# Mutational analysis of a nanobody designed against a Halomonas antitoxin protein

The starting design was a 116-residue nanobody (VHH) set against two helical stretches of its target, an antitoxin Xre/MbcA/ParS-like toxin-binding domain-containing protein from an unclassified Halomonas. All structures and outcomes described here were computed, and none was measured in the laboratory.

Target sequence: MAPNEKRSDLLKALEGSFRRFDEPCTPVLDLDDTADRASMMLLAEISDDWRLSNGEVIALLGSMPIPPLSVEQRERILELSRLHYYLGILYEPGMCREWIRRRMPLFDGRSLIESAIIDSTAVRYAMGRVLALINGDFS

Starting nanobody: EVQLQASGGGLVQAGGSLRLSCAASRSDFIIFLMGWYRQAPGKQRELVASITFSGFTYYPDSVKGRFAISRDNAENTVYLQMNSLKPEDTAVYYCNTLLGDGREFWGQGTQVTVSS

Predicted complex (target, then binder):
């Protein structure tokens, strides 16, 4: 099974098995581990600003980040935090919420969230493109 | 490499207030998260307040409503306003930062002593 198909099948199975899939993401913050708390603070900010559901967090990060976090999970949250920061330079909050869900040629006709389901590098790719726009590398 | 300079500690009577500040040296990376931790003798270091670059805050129940964290992004400085201080707030207070590349840095700490 190709990685993109496996990831899509997992998300569909989670939707069917866990009714909370479409509920707002509420990251746990009362944690002992400093690095996990830092990562979960960043995720909480992004989730609140973008009004992310649990399913959308899984799509963007590839898994539900439940502490204790792996190094990979912390790195993915930091990548998402970079995108959150840079996108906020370009757009007002309402536009940021629309942008992550809008289907665009940049993602071959998919949204960022849809692309993240099938491509584990989608968030990093999006961050690079947003940063290039901010720096004026193309119009 | 970010260097953190904390100040504002001291001796205060119970019920009093102190304001801590922590200035971070210049960095090429955005400081995504700044925070204050404390450690009393014989105890583990615990978080007292955290703030993201956009102002999202977190406080544990032990200080909620009494402590307020804020930051000045232009000066890379974080503040902790501590009101209604209690003897159990006595500790060394440490600031820390998380940069956009994932590195964390810690200050050397400042002593806060609350007498009854």
């Amino acid at each position: 099974m190709a990685p993109n198909e496996k990831r899509s099948d997992l998300l569909k199975a989670l939707e069917g098995s866990f009714r909370r899939f479409d509920e707002p993401c509420t990251p746990v913050l009362d944690l002992d581990d400093t690095a996990d708390r830092a990562s979960m603070m960043l995720l909480a900010e992004i989730s609140d600003d973008w009004r992310l559901s649990n399913g959308e967090v899984i799509a963007l990060l590839g898994s539900m980040p439940i502490p204790p976090l792996s190094v990979e999970q912390r790195e993915r949250i930091l990548e998402l935090s970079r995108l959150h920061y840079y996108l906020g330079i370009l757009y007002e909050p309402g536009m940021c919420r629309e942008w992550i869900r809008r289907r665009m040629p940049l993602f071959d006709g998919r949204s960022l969230i849809e692309s993240a389901i099938i491509d584990s590098t989608a968030v990093r790719y999006a961050m690079g493109r947003v940063l290039a726009l901010i720096n004026g590398d193309f119009s | 490499e970010v260097q953190l300079q904390a100040s504002g500690g001291g001796l205060v009577q119970a019920g009093g207030s102190l304001r801590l500040s922590c200035a971070a040296s210049r960095s090429d990376f955005i400081i995504f998260l700044m925070g204050w931790y404390r450690q009393a003798p014989g105890k583990q270091r615990e978080l007292v307040a955290s703030i993201t670059f956009s102002g999202f805050t977190y406080y544990p129940d032990s200080v909620k409503g009494r402590f307020a964290i804020s930051r000045d992004n232009a000066e890379n400085t974080v503040y902790l306003q501590m009101n209604s201080l209690k003897p159990e707030d006595t500790a060394v207070y440490y600031c820390n930062t998380l940069l956009g590349d994932g590195r964390e840095f810690w200050g050397q700490g400042t002593q806060v002593t609350v007498s009854s």

With each chain numbered sequentially, the nanobody's CDR1 rested on both stretches: L33 lay against target A38 and M41, while I30 and F32 met target Y85. CDR2 covered target M41 to E45, hydrogen-bonding to the glutamate, and the CDR3 backbone formed a hydrogen bond with target R82. From the framework, Y37 and W106 contacted target T34, and L47 contacted target R37.

Each mutant was made from, and compared with, the best design at that point, called the template. Mutations always refer to the nanobody.

## 1. S50I + T52R

In CDR2, S50 lay against target M41, and T52 both contacted and hydrogen-bonded to target E45. The double mutant ranked lower than the template and could not be placed reliably on the target. Although arginine can pair with glutamate, both replacements added bulk and may have crowded a close-fitting site.

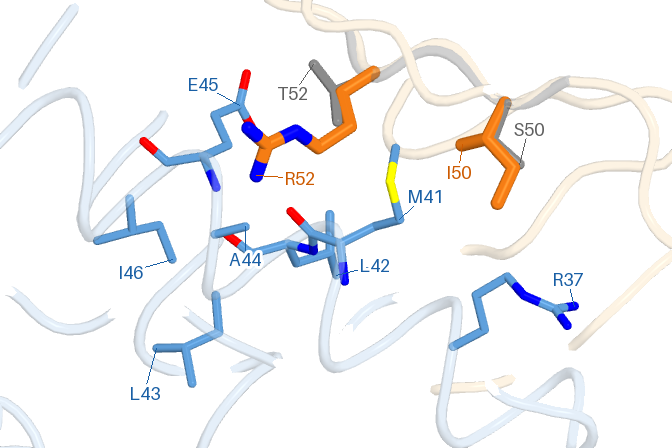
S50I + T52R laid onto the template's pose near target M41 and E45, with old side chains gray, new ones orange and target residues blue. Only one of the repeated predictions is pictured each time, with dashes for its possible hydrogen bonds; a bond that most other predictions lack is treated as absent in the text.

## 2. F53V + D101G

F53 in CDR2 rested on target Y85, while D101 in CDR3 only grazed target L78 and R82. Binding was predicted to be weaker, and the arrangement of the complex became uncertain. Losing an aromatic contact or losing a negative charge near the arginine could each have been responsible.

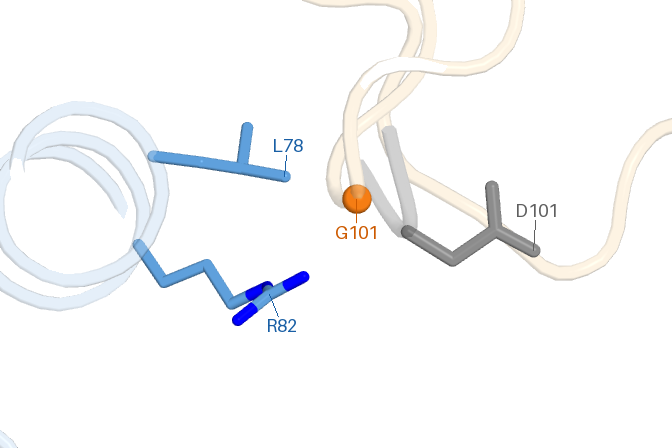
D101G beside target L78 and R82, superimposed on the template's pose.

## 3. D101Y

The same aspartate, at the fringe of target L78 and R82, was changed alone to tyrosine. This mutant ranked lower, with no dependable binding geometry. So light a contact did not explain the loss, though the aspartate may have offered electrostatic attraction to R82 or helped to shape CDR3.

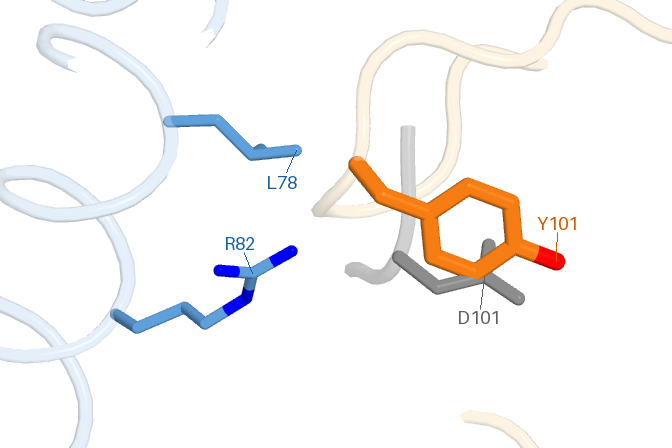
D101Y overlaid on the template's pose, with target L78 and R82.

## 4. G102N

G102 in CDR3 made only marginal contact with target L78. With asparagine there, the nanobody was expected to be a weaker binder, and its position on the target was unresolved. Glycine permits backbone conformations and close approaches that most residues resist, and the loop may have relied on that freedom.

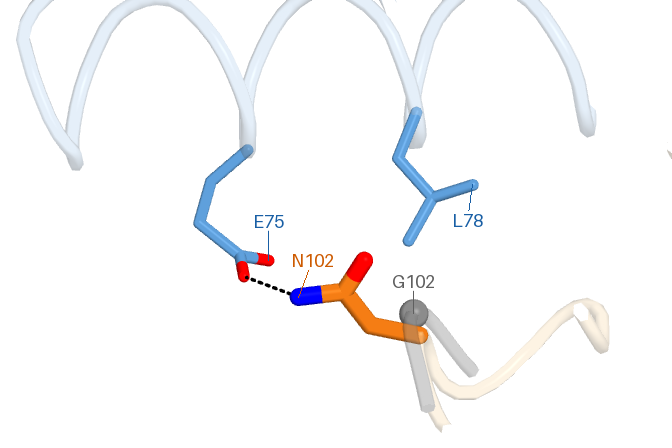
G102N with target E75 and L78.

## 5. F32Y + S54Y

F32 in CDR1 sat against target L78, S81, R82 and Y85, and S54 in CDR2 hydrogen-bonded to target E45. The modelled interaction got weaker, leaving no trustworthy structure of the complex. An added hydroxyl may have fitted poorly at position 32, or a large ring at 54 may have disrupted the bond to E45.

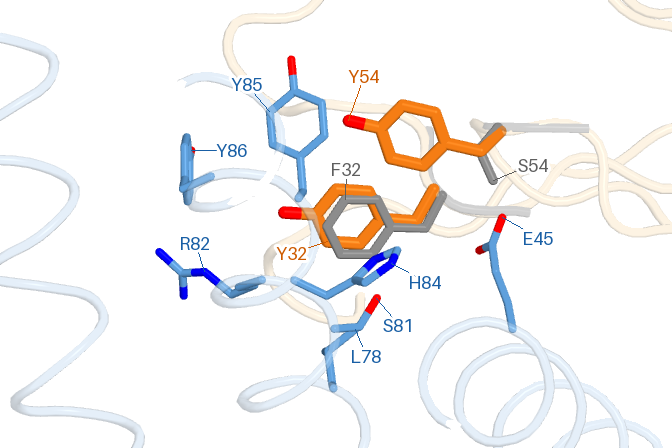
F32Y + S54Y among target E45, L78, S81, R82 and Y85.

## 6. Y58N

The ring of Y58 in CDR2 covered target L29 and M41. Replacing it with asparagine gave a mutant that ranked lower and lacked a well-defined placement. A short polar amide was probably a poor substitute for an aromatic face against two hydrophobic side chains.

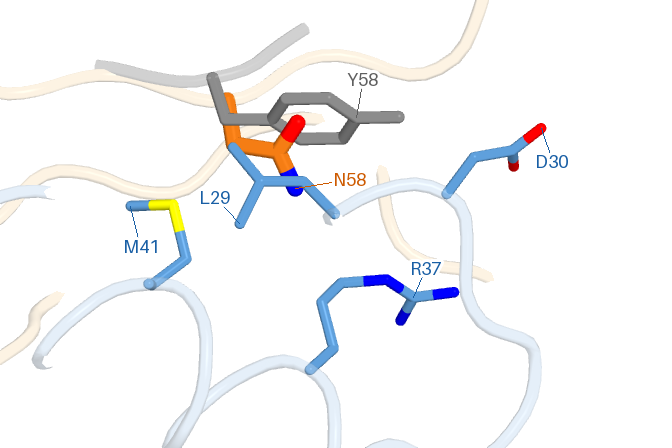
Y58N with target L29, D30, R37 and M41.

## 7. T52I

T52, which lay against target E45 and hydrogen-bonded to it, was replaced alone by isoleucine. The mutant was predicted to bind more weakly, and how it would sit was unclear. Isoleucine keeps threonine's branched shape but is larger and has no hydroxyl, suggesting that the glutamate needed a small polar partner here.

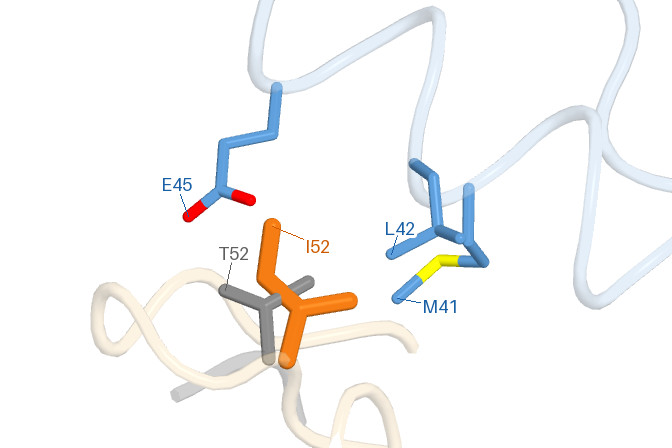
T52I near target M41, L42 and E45, shown in the template's pose.

## 8. F56W

F56 in CDR2 lay across target M41, A44 and E45. With tryptophan in its place, the modelled interaction got stronger, and the mutant became the template. W56 kept those contacts and also reached target L29, although framework Y37 lost its contact with target T34. The broader ring plausibly covered more of the hydrophobic surface around M41.

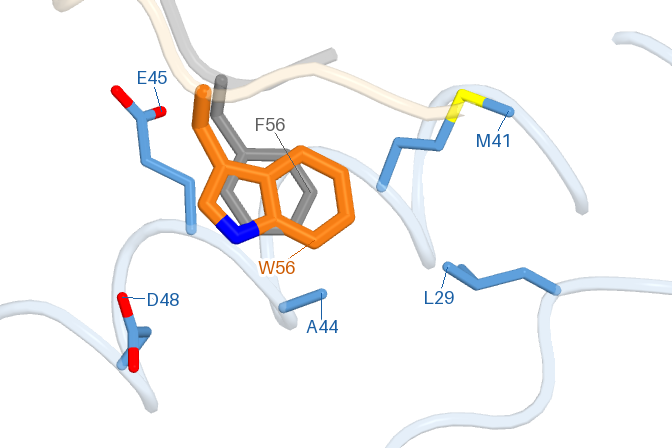
F56W with target L29, M41, A44, E45 and D48.

## 9. E104Q

E104 in CDR3 just brushed target T34 and A38. Its conversion to glutamine was predicted to weaken binding greatly, and no reliable complex emerged. The sparse contacts did not account for so large an effect. Because the two side chains are nearly the same size, the carboxylate's charge or hydrogen bonding presumably mattered.

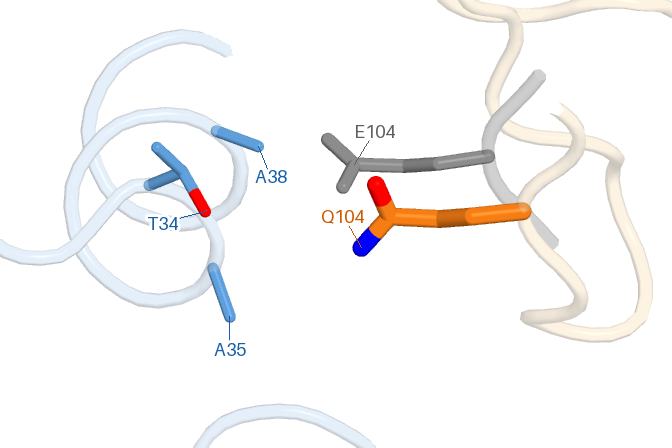
E104Q beside target T34, A35 and A38.

## 10. S50V + G102E

These mutations replaced the CDR2 serine next to target M41 and the CDR3 glycine that skimmed target L78. The mutant ranked far lower, with its orientation left in doubt. As in mutants 1 and 4, these small residues may have had no room to grow, although the effect of position 50 was never isolated.

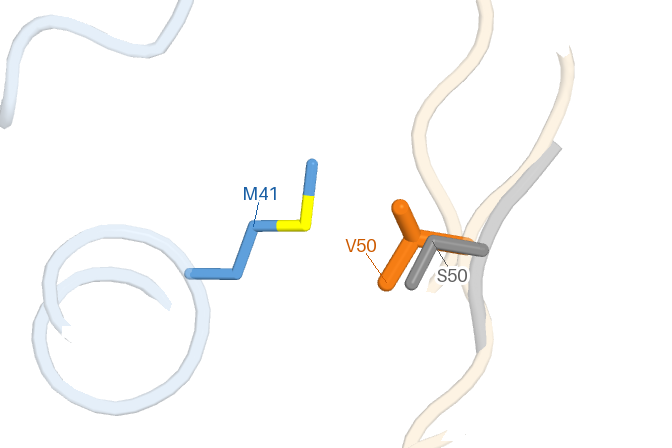
S50V beside target M41, superimposed on the template's pose.

## 11. L33R + D101A

L33 in CDR1 nestled against target A38 and M41, and D101 lay at the edge of target L78 and R82. A much weaker binder was expected from this pair, which could not be positioned with confidence. A charged arginine would suit that nonpolar patch poorly, but the aspartate was also removed, and its replacement alone had already been unfavorable.

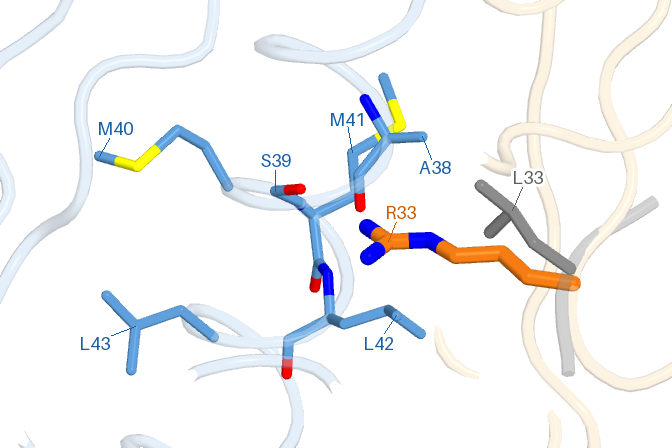
L33R overlaid on the template's pose near target A38, M41 and L42.

## 12. F32L

F32, in contact with target L78, S81, R82 and Y85, was changed alone to leucine. Predicted binding was essentially unchanged, and the template was retained. L32 gave up those contacts and lay against target L42 instead. A different hydrophobic contact may have compensated, so an aromatic ring did not appear essential in this template.

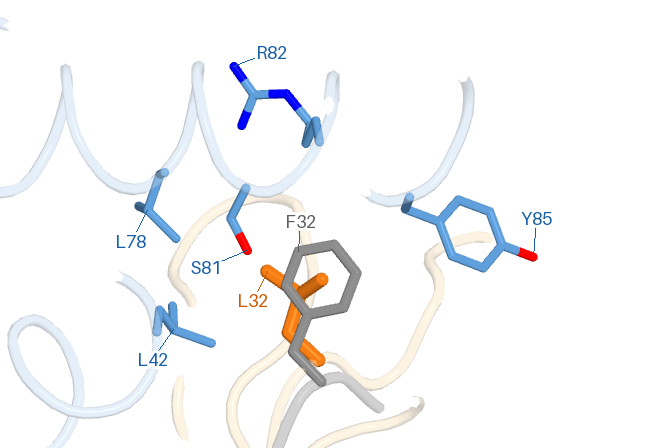
F32L among target L42, L78, S81, R82 and Y85.

## 13. T52A + E104D

T52 supplied a hydrogen bond to target E45, while E104 lightly touched target T34 and A38. The modelled interaction got much weaker, and no convincing pose was found. Alanine removed the hydroxyl, and aspartate kept the charge but shortened its reach. Both positions had been sensitive on their own, so either could have caused the decline.

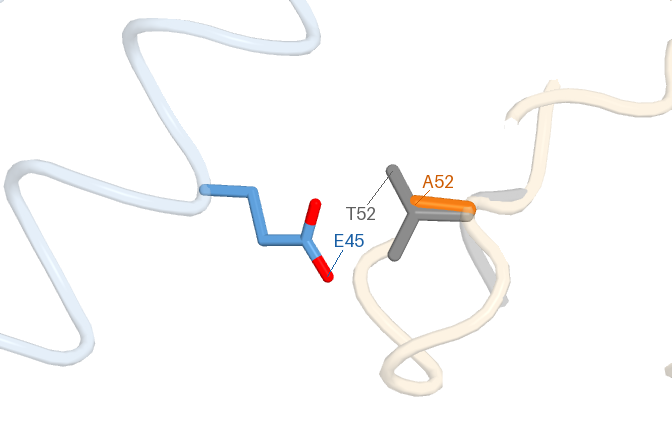
T52A with target E45, laid onto the template's pose.

## 14. W56Y + G100S

W56 spanned target L29, M41, A44 and E45, and G100 in CDR3 hydrogen-bonded through its backbone to target R82. This mutant was predicted to bind more tightly and was adopted as the template. Y56 kept M41, A44 and E45 but exchanged L29 for target D48, while S100 preserved the backbone bond. Tyrosine's polar tip may have suited the acidic edge of the site, or serine may have steadied CDR3; the two effects were not separated.

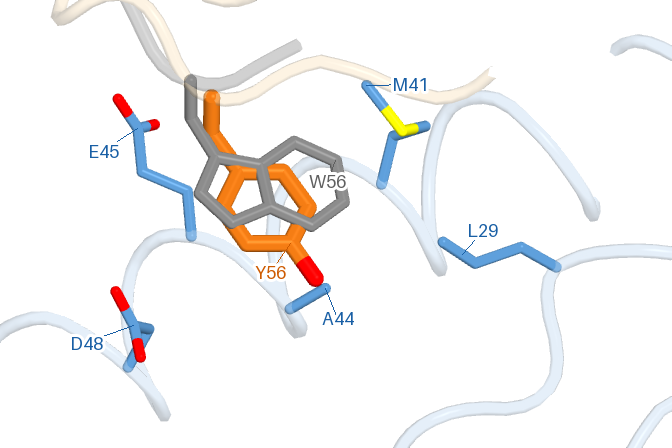
W56Y with target L29, M41, A44, E45 and D48.

## 15. F32L + S100R

In this template, F32 contacted target L42 as well as L78, S81, R82 and Y85, and the S100 backbone bonded to target R82. The double mutant ranked far lower and had no credible placement. Since F32L had been neutral earlier, suspicion fell on the bulky positive side chain introduced near R82. However, leucine might also have been less well tolerated in the newer template.

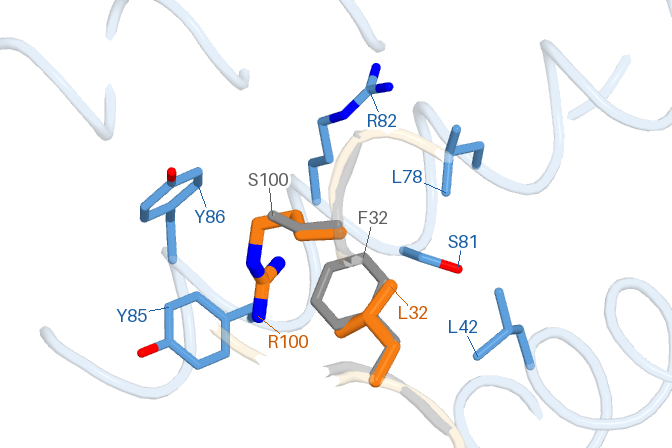
F32L + S100R in the template's pose, near target L42, L78, R82 and Y85.

## 16. F32Y + S54R

F32 lay between target L42 and the stretch from L78 to Y85, while S54 made hydrogen bonds to target E45, including a backbone bond. Predicted binding became much weaker. Y32 still touched target L42, L78 and S81 and bonded to the backbone of R82, but lost Y85. R54 left E45 to contact target H84 and bond to the backbone of Y85, and framework Y37 regained target T34. These new contacts apparently did not make up for those surrendered, though neither mutation could be singled out.

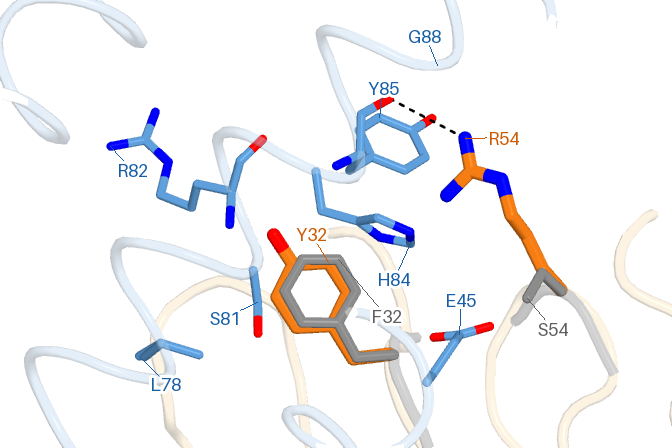
F32Y + S54R with target E45, L78, S81, R82, H84 and Y85.

## 17. S100A + D101F

Of these CDR3 neighbors, S100 formed the backbone bond to target R82, and D101 made glancing contact with it and with target L78. The mutant was expected to be a far weaker binder, and its pose was indeterminate. Alanine could in principle have kept a backbone bond, so the loss of aspartate seemed the likelier cause, consistent with mutant 3.

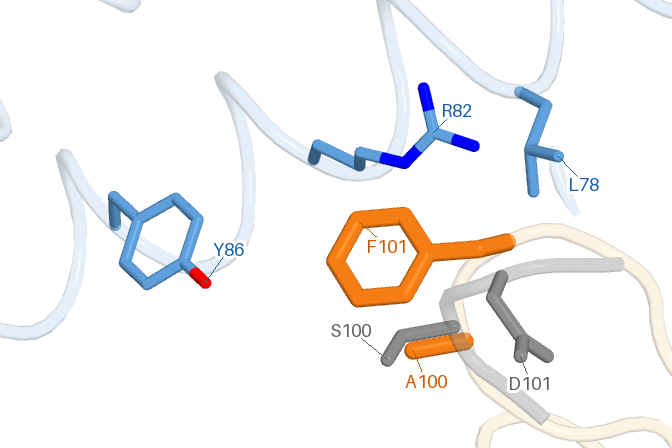
S100A + D101F superimposed on the template's pose, with target L78, R82 and Y86.

## 18. F29N + L98Y

F29 in CDR1 had no persistent contact with the target, and L98 in CDR3 scarcely reached target A38 and L42. The mutant ranked higher and replaced the template. Y98 now sat against both A38 and L42, while N29 likewise made no lasting contact. Elsewhere, Y37 returned to target T34, and E104 gained a hydrogen bond to that threonine. The larger ring probably filled space that leucine had left, although an indirect contribution from F29N could not be excluded.

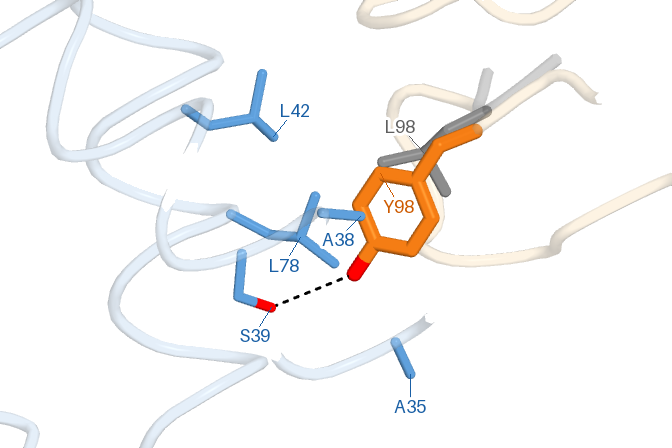
L98Y with target A35, A38, S39, L42 and L78.

## The resulting design and the preferences of the target

Mutant 18 was the best design overall. It differed from the start by F29N + F56Y + L98Y + G100S, ranked far higher, and had a confidently predicted interface.

Final nanobody: EVQLQASGGGLVQAGGSLRLSCAASRSDNIIFLMGWYRQAPGKQRELVASITFSGYTYYPDSVKGRFAISRDNAENTVYLQMNSLKPEDTAVYYCNTYLSDGREFWGQGTQVTVSS

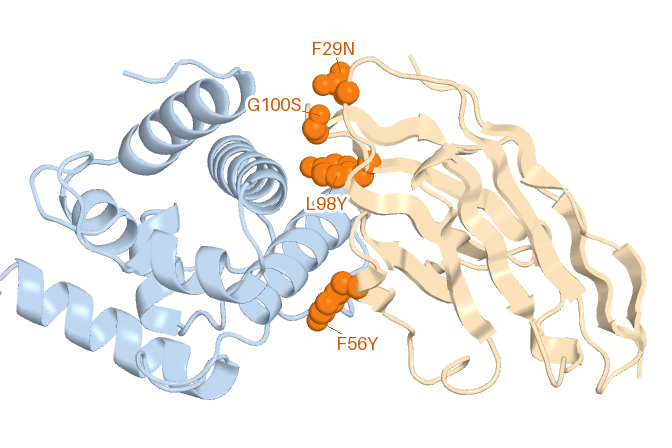
The whole final complex, with the target pale blue, the nanobody pale orange and side chains that differ from the start as orange spheres.

The predictions favored hydrophobic and aromatic cover over the target's A38, M41 and L42, provided by nanobody L33, Y58, Y98 and a ring at position 56, where tryptophan and tyrosine both featured in improved designs. Nanobody F32 bridged target L42 and the helix bearing L78 to Y85, with I30 and F53 also contacting Y85. Leucine was tolerated at position 32 in one template, whereas both mutants with tyrosine there ranked lower.

The polar contacts favored small hydroxyl-bearing residues at nanobody positions 52 and 54 for target E45, a small residue at 100 with its backbone bonded to target R82, and glutamate at 104 near target T34, which framework Y37 and W106 also contacted.

On the single-mutation evidence, the changes to avoid were removing the ring at 58, making 52 hydrophobic, and replacing D101, G102 or E104, even though those three made little contact at the start. Paired mutations argued less firmly against enlarging position 50 or placing arginine at 33, 52, 54 or 100.